A protein surface that mixes nonpolar side chains with charges of both signs poses a problem of balance: a partner gains by shielding the former from water, but pays for any charge it buries unpaired. Here the surface belongs to a DUF4258 domain-containing protein from Alphaproteobacteria, and the binder is a nanobody. All structures and binding effects below are computed estimates that only experiment could confirm.

Target: MREPERRIIEMRLEREKLERRIHELADVGEVAFGSHAIERMEERGISDVQVLRALKTGEIRGDVTPGDRPAEWKCKIVEKMRGMREIGVVTIVIRNKRLFIKTVEWEDLK

Starting nanobody: DVQLQESGGGLVQAGGSLRLSCAASGSNIRNFTKGWWRQAPGKEREFVARIVSSRLETLADSVKGRFTISIDSAENTLALQMNRLKPEDTAVYYCFARGQDDYWGQGTQVTVSS

Modelled complex:
């Protein structure tokens, strides 16, 4: 296997591992909401139940980037809802032990 | 850092009411997921109530209809109104705030006598 192809496979495996960890943390309730996310939830009629469901079963979409502090990873989790609705949850995974919700949005309205 | 200080605990007769308060200092409590947990002697700490915003609150089944959780942003405090108290509500009640880190108060004793 050529070095670039091995690196792509390794990156995919790391994303899948992070995605599974996000699902686990959501299942046990290791979730904190930032003030910006709360404002967006109130403005857009998105409940904490919908956010938690998206974190439990959604998929990482787009890039995984470093967070503000060491051992933090920022990504967006997207979940399809009823009809054409999609909810996006911008999340920081902190030390592989907690989810900090930065913002939420309706992905289908972008 | 956030410091949390509970108040309002004490002894009350069954059927009575108490209001617990949690004063936060060091940061605005609106920036946290916050709530109340309790621990009875010999038992594990258990969830009581959580509030994300004034419109996003969750209570444990055992306290629904009896307890109310609220935020006073002007005073930077979290409150738990406890009505129709039962002996089973006897516990140390802990204020808790969750952000990038967790912060716990030292707890306040609530004792409900029959």
């Amino acid at each position: 296997m050529r070095e670039p192809e091995r690196r792509i496979i390794e990156m995919r495996l790391e994303r899948e591992k992070l995605e599974r960890r996000i699902h686990e943390l959501a299942d046990v309730g290791e979730v904190a909401f930032g003030s910006h996310a709360i404002e967006r939830m109130e403005e857009r009629g998105i409940s904490d139940v919908q956010v938690l469901r998206a974190l439990k079963t959604g998929e990482i979409r787009g890039d995984v980037t470093p967070g503000d502090r060491p051992a933090e990873w920022k990504c967006k989790i997207v979940e399809k809802m009823r009809g054409m609705r999609e909810i996006g949850v911008v999340t920081i995974v902190i030390r592989n032990k907690r989810l900090f919700i930065k913002t939420v949005e309706w992905e289908d309205l972008k | 850092d956030v410091q949390l200080q509970e108040s309002g605990g004490g002894l009350v007769q069954a059927g009575g009411s108490l209001r617990l308060s949690c004063a936060a200092s060091g940061s605005n409590i609106r920036n946290f997921t916050k709530g109340w947990w309790r621990q009875a002697p010999g038992k594990e700490r258990e969830f009581v109530a959580r509030i994300v915003s004034s419109r996003l609150e969750t209570l444990a089944d055992s306290v629904k209809g009896r307890f109310t959780i609220s935020i006073d942003s002007a005073e930077n405090t979290l409150a738990l109104q406890m009505n129709r108290l039962k002996p089973e509500d006897t516990a140390v009640y802990y204020c808790f705030a969750r952000g990038q880190d967790d912060y716990w108060g030292q707890g306040t004793q609530v004792t409900v006598s029959s």

Numbering is sequential along each chain and follows no antibody scheme. Each variant is compared with the baseline, the best design so far.

## V52L and R55S

Both mutations lie in CDR2, the second binding loop. The starting nanobody has no reliably modelled placement, so its contacts are unknown. The variant is a better predicted binder and becomes the baseline. L52 rests against target F33 and I38, while S55 grazes target E42. Leucine's longer reach may help cover this nonpolar patch, although neither mutation is tested alone.

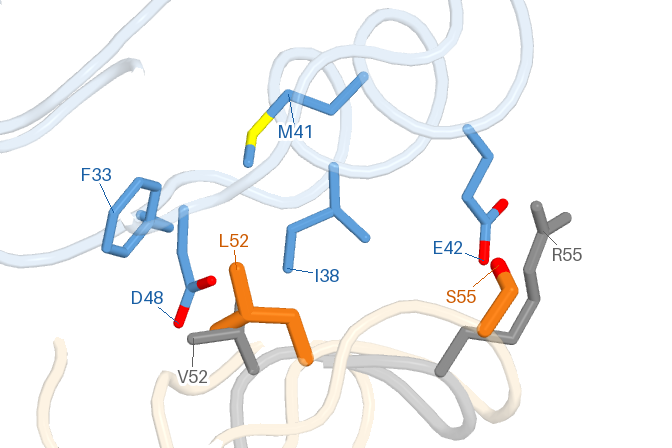
V52L and R55S beside target F33, I38 and E42, with old side chains gray, new ones orange and target residues blue. The close-ups each come from a single predicted structure, whose polar contacts are dashed; only those that persist from model to model count as bonds in the text.

## L52M

Flexible methionine replaces the leucine lying against target F33 and I38. Predicted binding is about the same, and leucine stays. M52 meets target G29, V31 and F33, while binder S53 and Q100 gain contact with target D48 and R69, respectively. These gains may offset leaving I38.

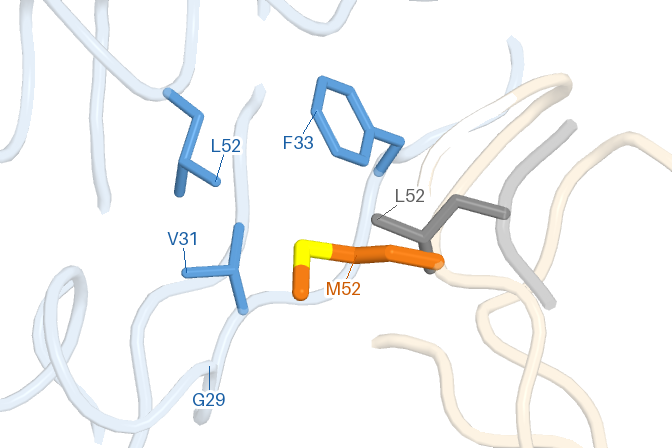
L52M near target G29, V31 and F33, with the old binder overlaid on the new pose.

## D101E

This mutation lengthens a CDR3 aspartate that only brushes target R95 and R98. The predicted effect is neutral, so D101 remains. Glutamate engages the arginines no more closely, and a new hydrogen bond from binder S55 to target E42 brings no evident benefit.

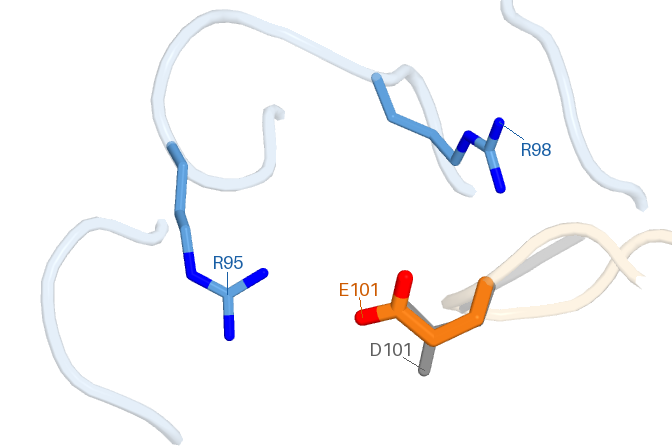
D101E beside target R95 and R98.

## R98F

Phenylalanine replaces binder R98 in CDR3. This arginine hydrogen-bonds to the target's G29 backbone and lies against A32 and, despite their like charges, the target's own R98. The mutation is predicted to impair binding and is dropped. No dependable placement remains, perhaps because the ring cannot supply that hydrogen bond.

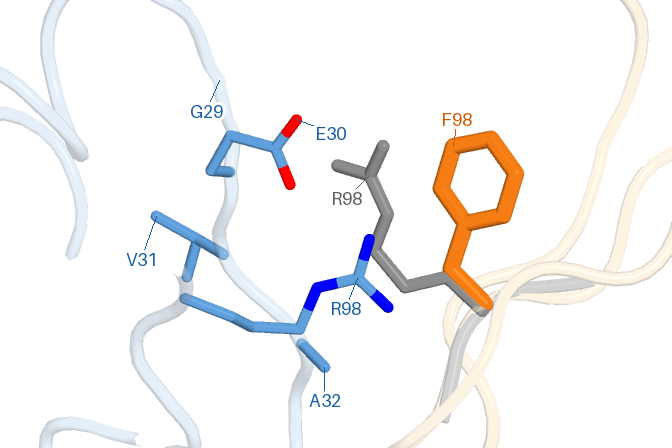
R98F overlaid on the earlier pose, near target G29, A32 and R98.

## S55L

The CDR2 serine that grazes target E42 becomes leucine. Expected binding hardly changes, and serine is retained. Leucine finds no lasting contact, so its added nonpolar surface probably goes unused.

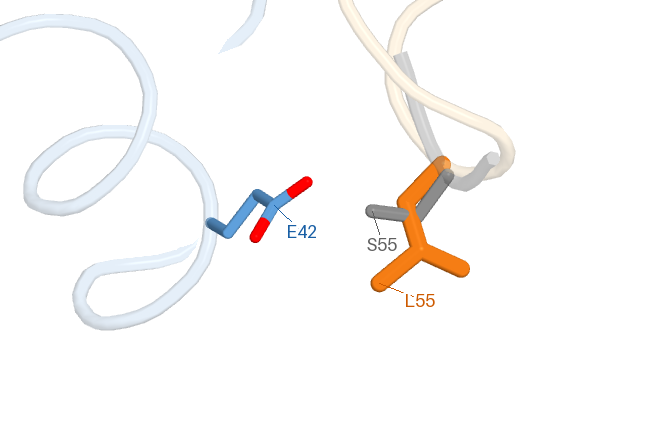
S55L beside target E42.

## E57I

Isoleucine replaces a CDR2 glutamate that has no consistent partner on the target. The variant is a comparable predicted binder, and the baseline stands. I57 also stays clear of the target, suggesting that this position contributes little.

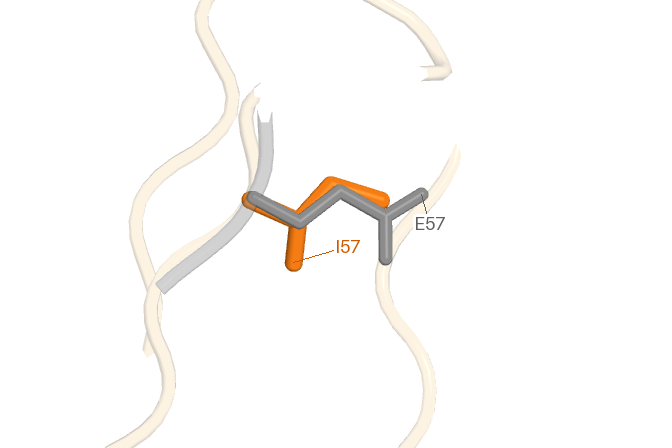
E57I, with no target residue near enough to draw.

## L56D

In CDR2, L56 leans on target M41 and E42. Replacing it with aspartate leaves predicted binding essentially level, so leucine stays. D56 contacts target D48 and hydrogen-bonds to its backbone, but repulsion between the two carboxylates may cancel that gain.

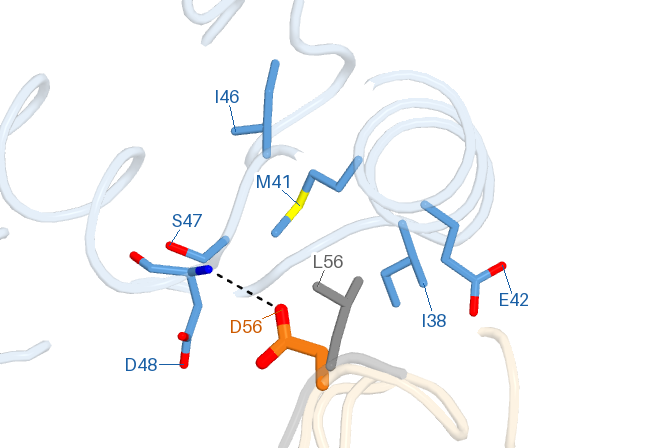
L56D among target M41, E42 and D48.

## L52W

Tryptophan takes the place of the CDR2 leucine covering target F33 and I38. This variant is expected to be a weaker binder and is set aside. It cannot be placed with confidence; the indole may be too bulky for a space that accepts leucine or methionine.

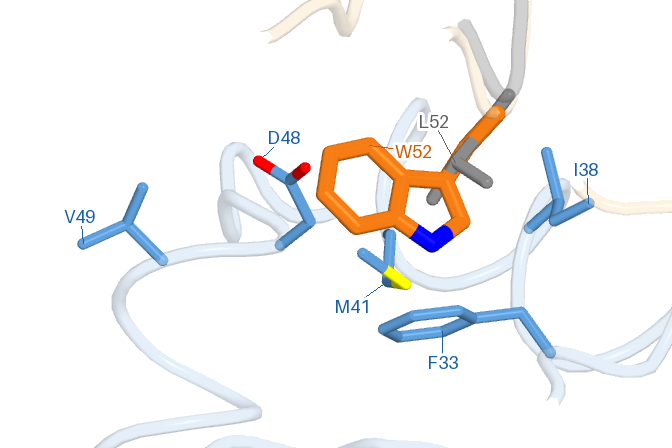
L52W overlaid on the earlier pose, near target F33 and I38.

## D102L

Leucine replaces the CDR3 aspartate that forms a salt bridge with target R98 while lying near the like-charged target E30. The predicted effect is strongly negative, and D102 is kept. The complex loses its defined arrangement, suggesting that the salt bridge is worth more than any relief from repulsion.

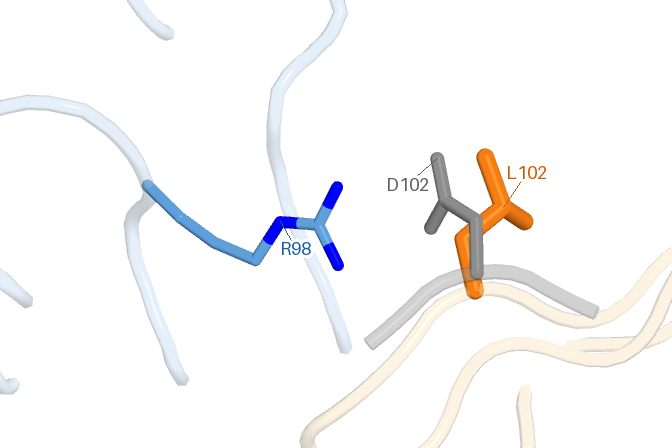
D102L overlaid on the earlier pose, beside target R98.

## L56M

The CDR2 leucine against target M41 and E42 now becomes methionine. This is predicted to improve binding, and the variant becomes the baseline. M56 keeps the same partners, while binder Q100 gains contact with target R69. An unbranched chain may fit more comfortably, though the contacts do not settle the cause.

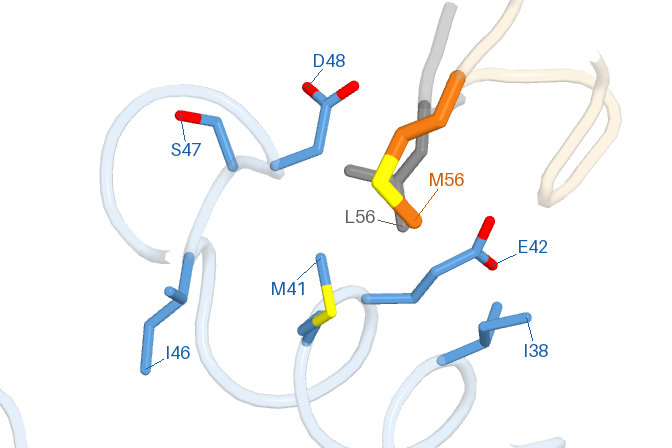
L56M beside target M41 and E42.

## D102W

Binder D102, paired with target R98, becomes tryptophan. The result is a much poorer predicted binder and is discarded. As with leucine, no reliable placement emerges, which points to the missing carboxylate as the shared cause.

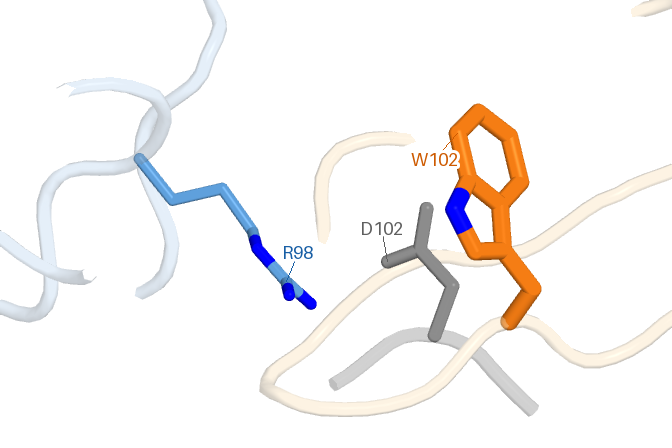
D102W beside target R98.

## R98L

Leucine replaces the CDR3 arginine that contacts target G29, A32 and R98. The mutation is predicted to diminish binding, so arginine remains. L98 still touches A32 but cannot bond to the G29 backbone. Binder R30, Q100 and D101 also lose polar links to target E39, R69 and R95, respectively, suggesting that the arginine helps align the wider interface.

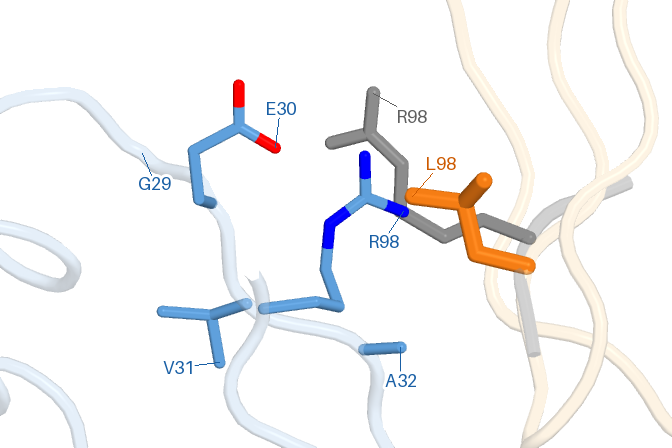
R98L near target G29, A32 and R98.

## F32Y, T33N and M56F

In CDR1, F32 skims target F33 and T33 hydrogen-bonds to that residue's backbone; in CDR2, M56 touches target M41 and E42. Together the mutations are predicted to boost binding, and all enter the baseline.

The nanobody shifts: Y32 has no steady partner, N33 bonds to the target's G29 backbone, and F56 meets target V28 and G29. Binder R30 trades its salt bridge with target E39 for one with E42 and touches I38, while binder N31 pairs backbones with target F33. Binder R50 and L52 lose hold of target D48 and I38, respectively. No single mutation can be credited.

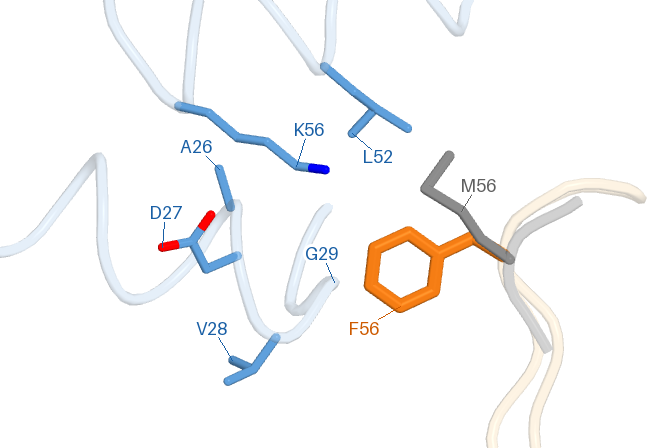
M56F near target V28 and G29, with the old binder overlaid on the new pose.

## Q100R

Arginine replaces a CDR3 glutamine that lies against target R69, I94 and F100 and hydrogen-bonds to E72. The predicted effect is positive, and R100 is carried forward. It preserves the packing and forms salt bridges with target D68 and E72, which probably outweigh repulsion from target R69.

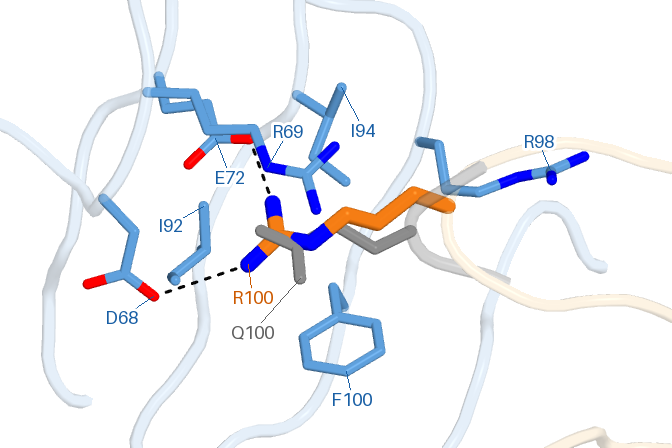
Q100R among target D68, R69, E72, I94 and F100.

## L52G

In the current baseline's model, L52 again touches both target F33 and I38. Glycine, which removes this side chain, gives a poorer predicted binder and is not adopted. G52 makes no sustained contact, and binder R100 approaches the like-charged target K102. Lost nonpolar packing and a looser loop are plausible causes.

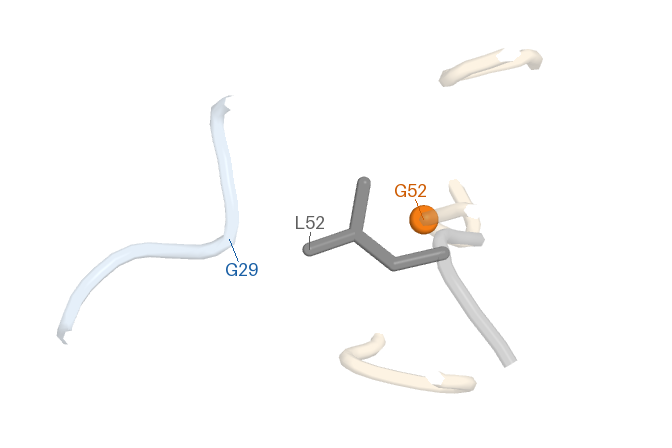
L52G near target G29, with the old binder overlaid on the new pose.

## R50W, L52H and R100E

These mutations alter CDR2's R50, paired with target D48; L52, on the nonpolar patch; and CDR3's R100, paired with target D68 and E72. The variant is expected to be a far weaker binder, and the baseline holds. No trustworthy placement is found. Lost salt bridges, an acid facing acids and a more polar residue on the patch could all contribute.

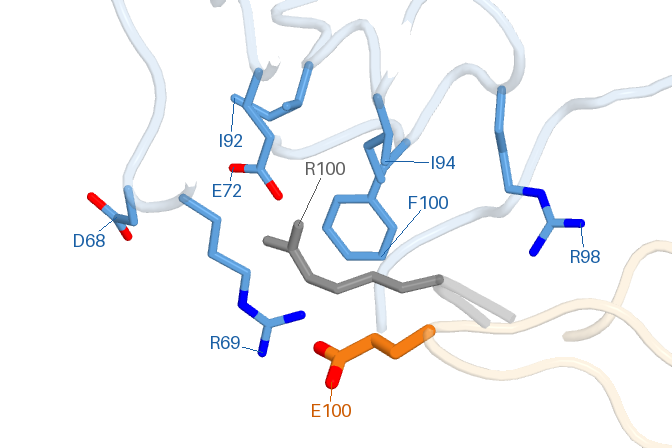
R100E among target D68, R69 and E72.

## K34M

Methionine replaces a CDR1 lysine that makes no persistent target contact. The variant is a better predicted binder and becomes the baseline. M34 has no steady partner either, so contacts do not explain the gain; an effect within the nanobody is possible.

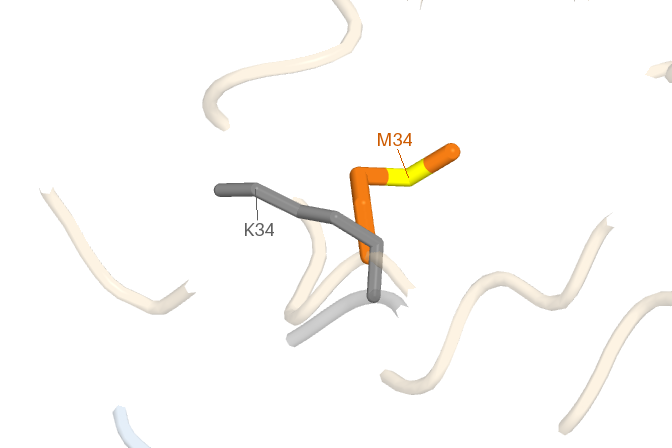
K34M, with no target residue near enough to draw.

## R98F on the current baseline

Phenylalanine again replaces binder R98, which still contacts target G29, A32 and R98. The mutation is predicted to impair binding severely and is rejected. F98 touches only target R98, and the nanobody shifts, separating binder N33 from target F33 and binder R50 from target D48. New contacts from binder R30 and N31 to the target helix bearing S35, I38 and E42 apparently cannot compensate.

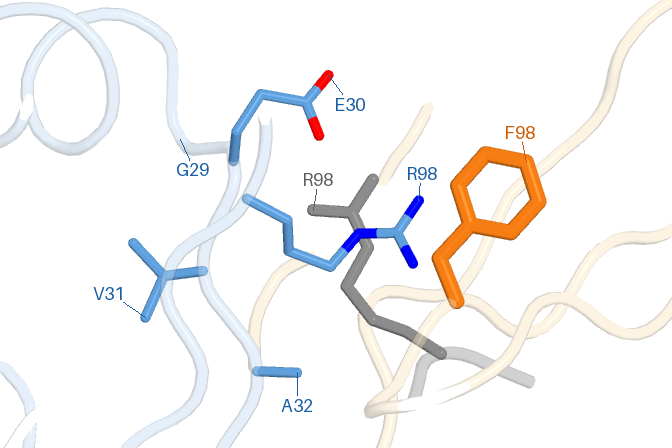
R98F near target G29, A32 and R98.

## R98A

Alanine truncates the same arginine, with its contacts to target G29, A32 and R98. The predicted effect is strongly negative, so arginine stays. A98 touches only target R98, and the binder shifts, again losing its R50 salt bridge. Binder N33 leaves target F33 for the G29 and V31 backbones, and binder N31 bonds to target S35. Since small, branched and aromatic replacements all fare worse, arginine's long, hydrogen-bonding side chain probably anchors the arrangement.

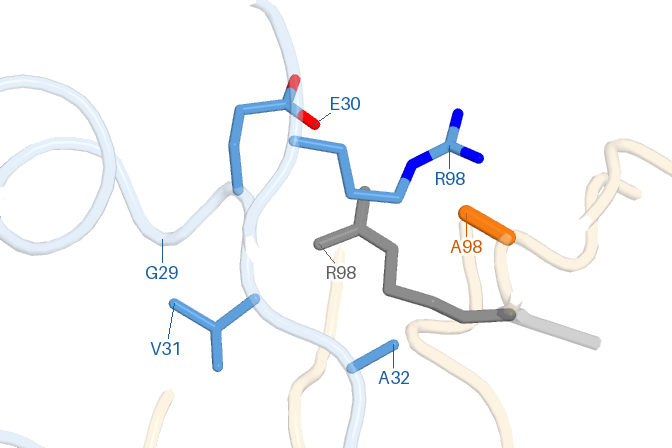
R98A beside target G29, A32 and R98.

## What the predictions favor

The best design carries F32Y, T33N, K34M, V52L, R55S, L56F and Q100R. It is a far better predicted binder than the start, with a confidently modelled interface.

Final nanobody: DVQLQESGGGLVQAGGSLRLSCAASGSNIRNYNMGWWRQAPGKEREFVARILSSSFETLADSVKGRFTISIDSAENTLALQMNRLKPEDTAVYYCFARGRDDYWGQGTQVTVSS

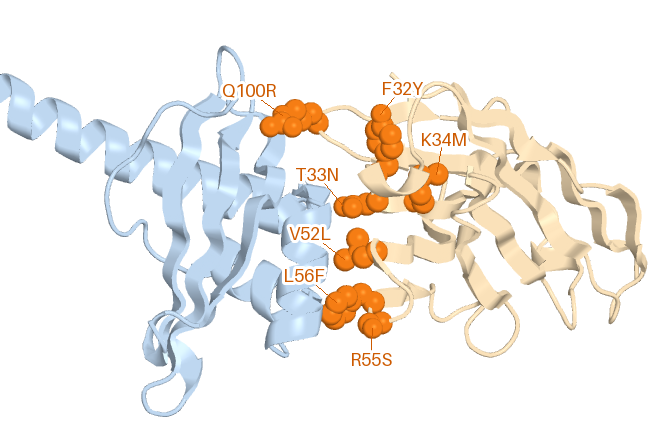
The final complex, with the target pale blue, the binder pale orange and side chains that differ from the start as orange spheres.

In CDR3, the predictions favor precisely placed charges: arginine at 98 to reach the target's G29 backbone, arginine at 100 to pair with target D68 and E72, and aspartate at 102 opposite target R98. Binder D101 adds a salt bridge to target R95.

In CDR2, they favor a medium-sized nonpolar side chain at 52, over target F33 and I38, flanked by polar links from binder R50 to target D48 and binder S53 to target E42. Position 56 is more tolerant, with phenylalanine finally modelled against target M41, E42, S47 and D48. From CDR1, N33 supplies a hydrogen bond to the target's F33 backbone.

The changes to avoid, by these predictions, are glycine or tryptophan at binder position 52 and nonpolar replacements at 98 or 102, even where they would remove a like-charge encounter.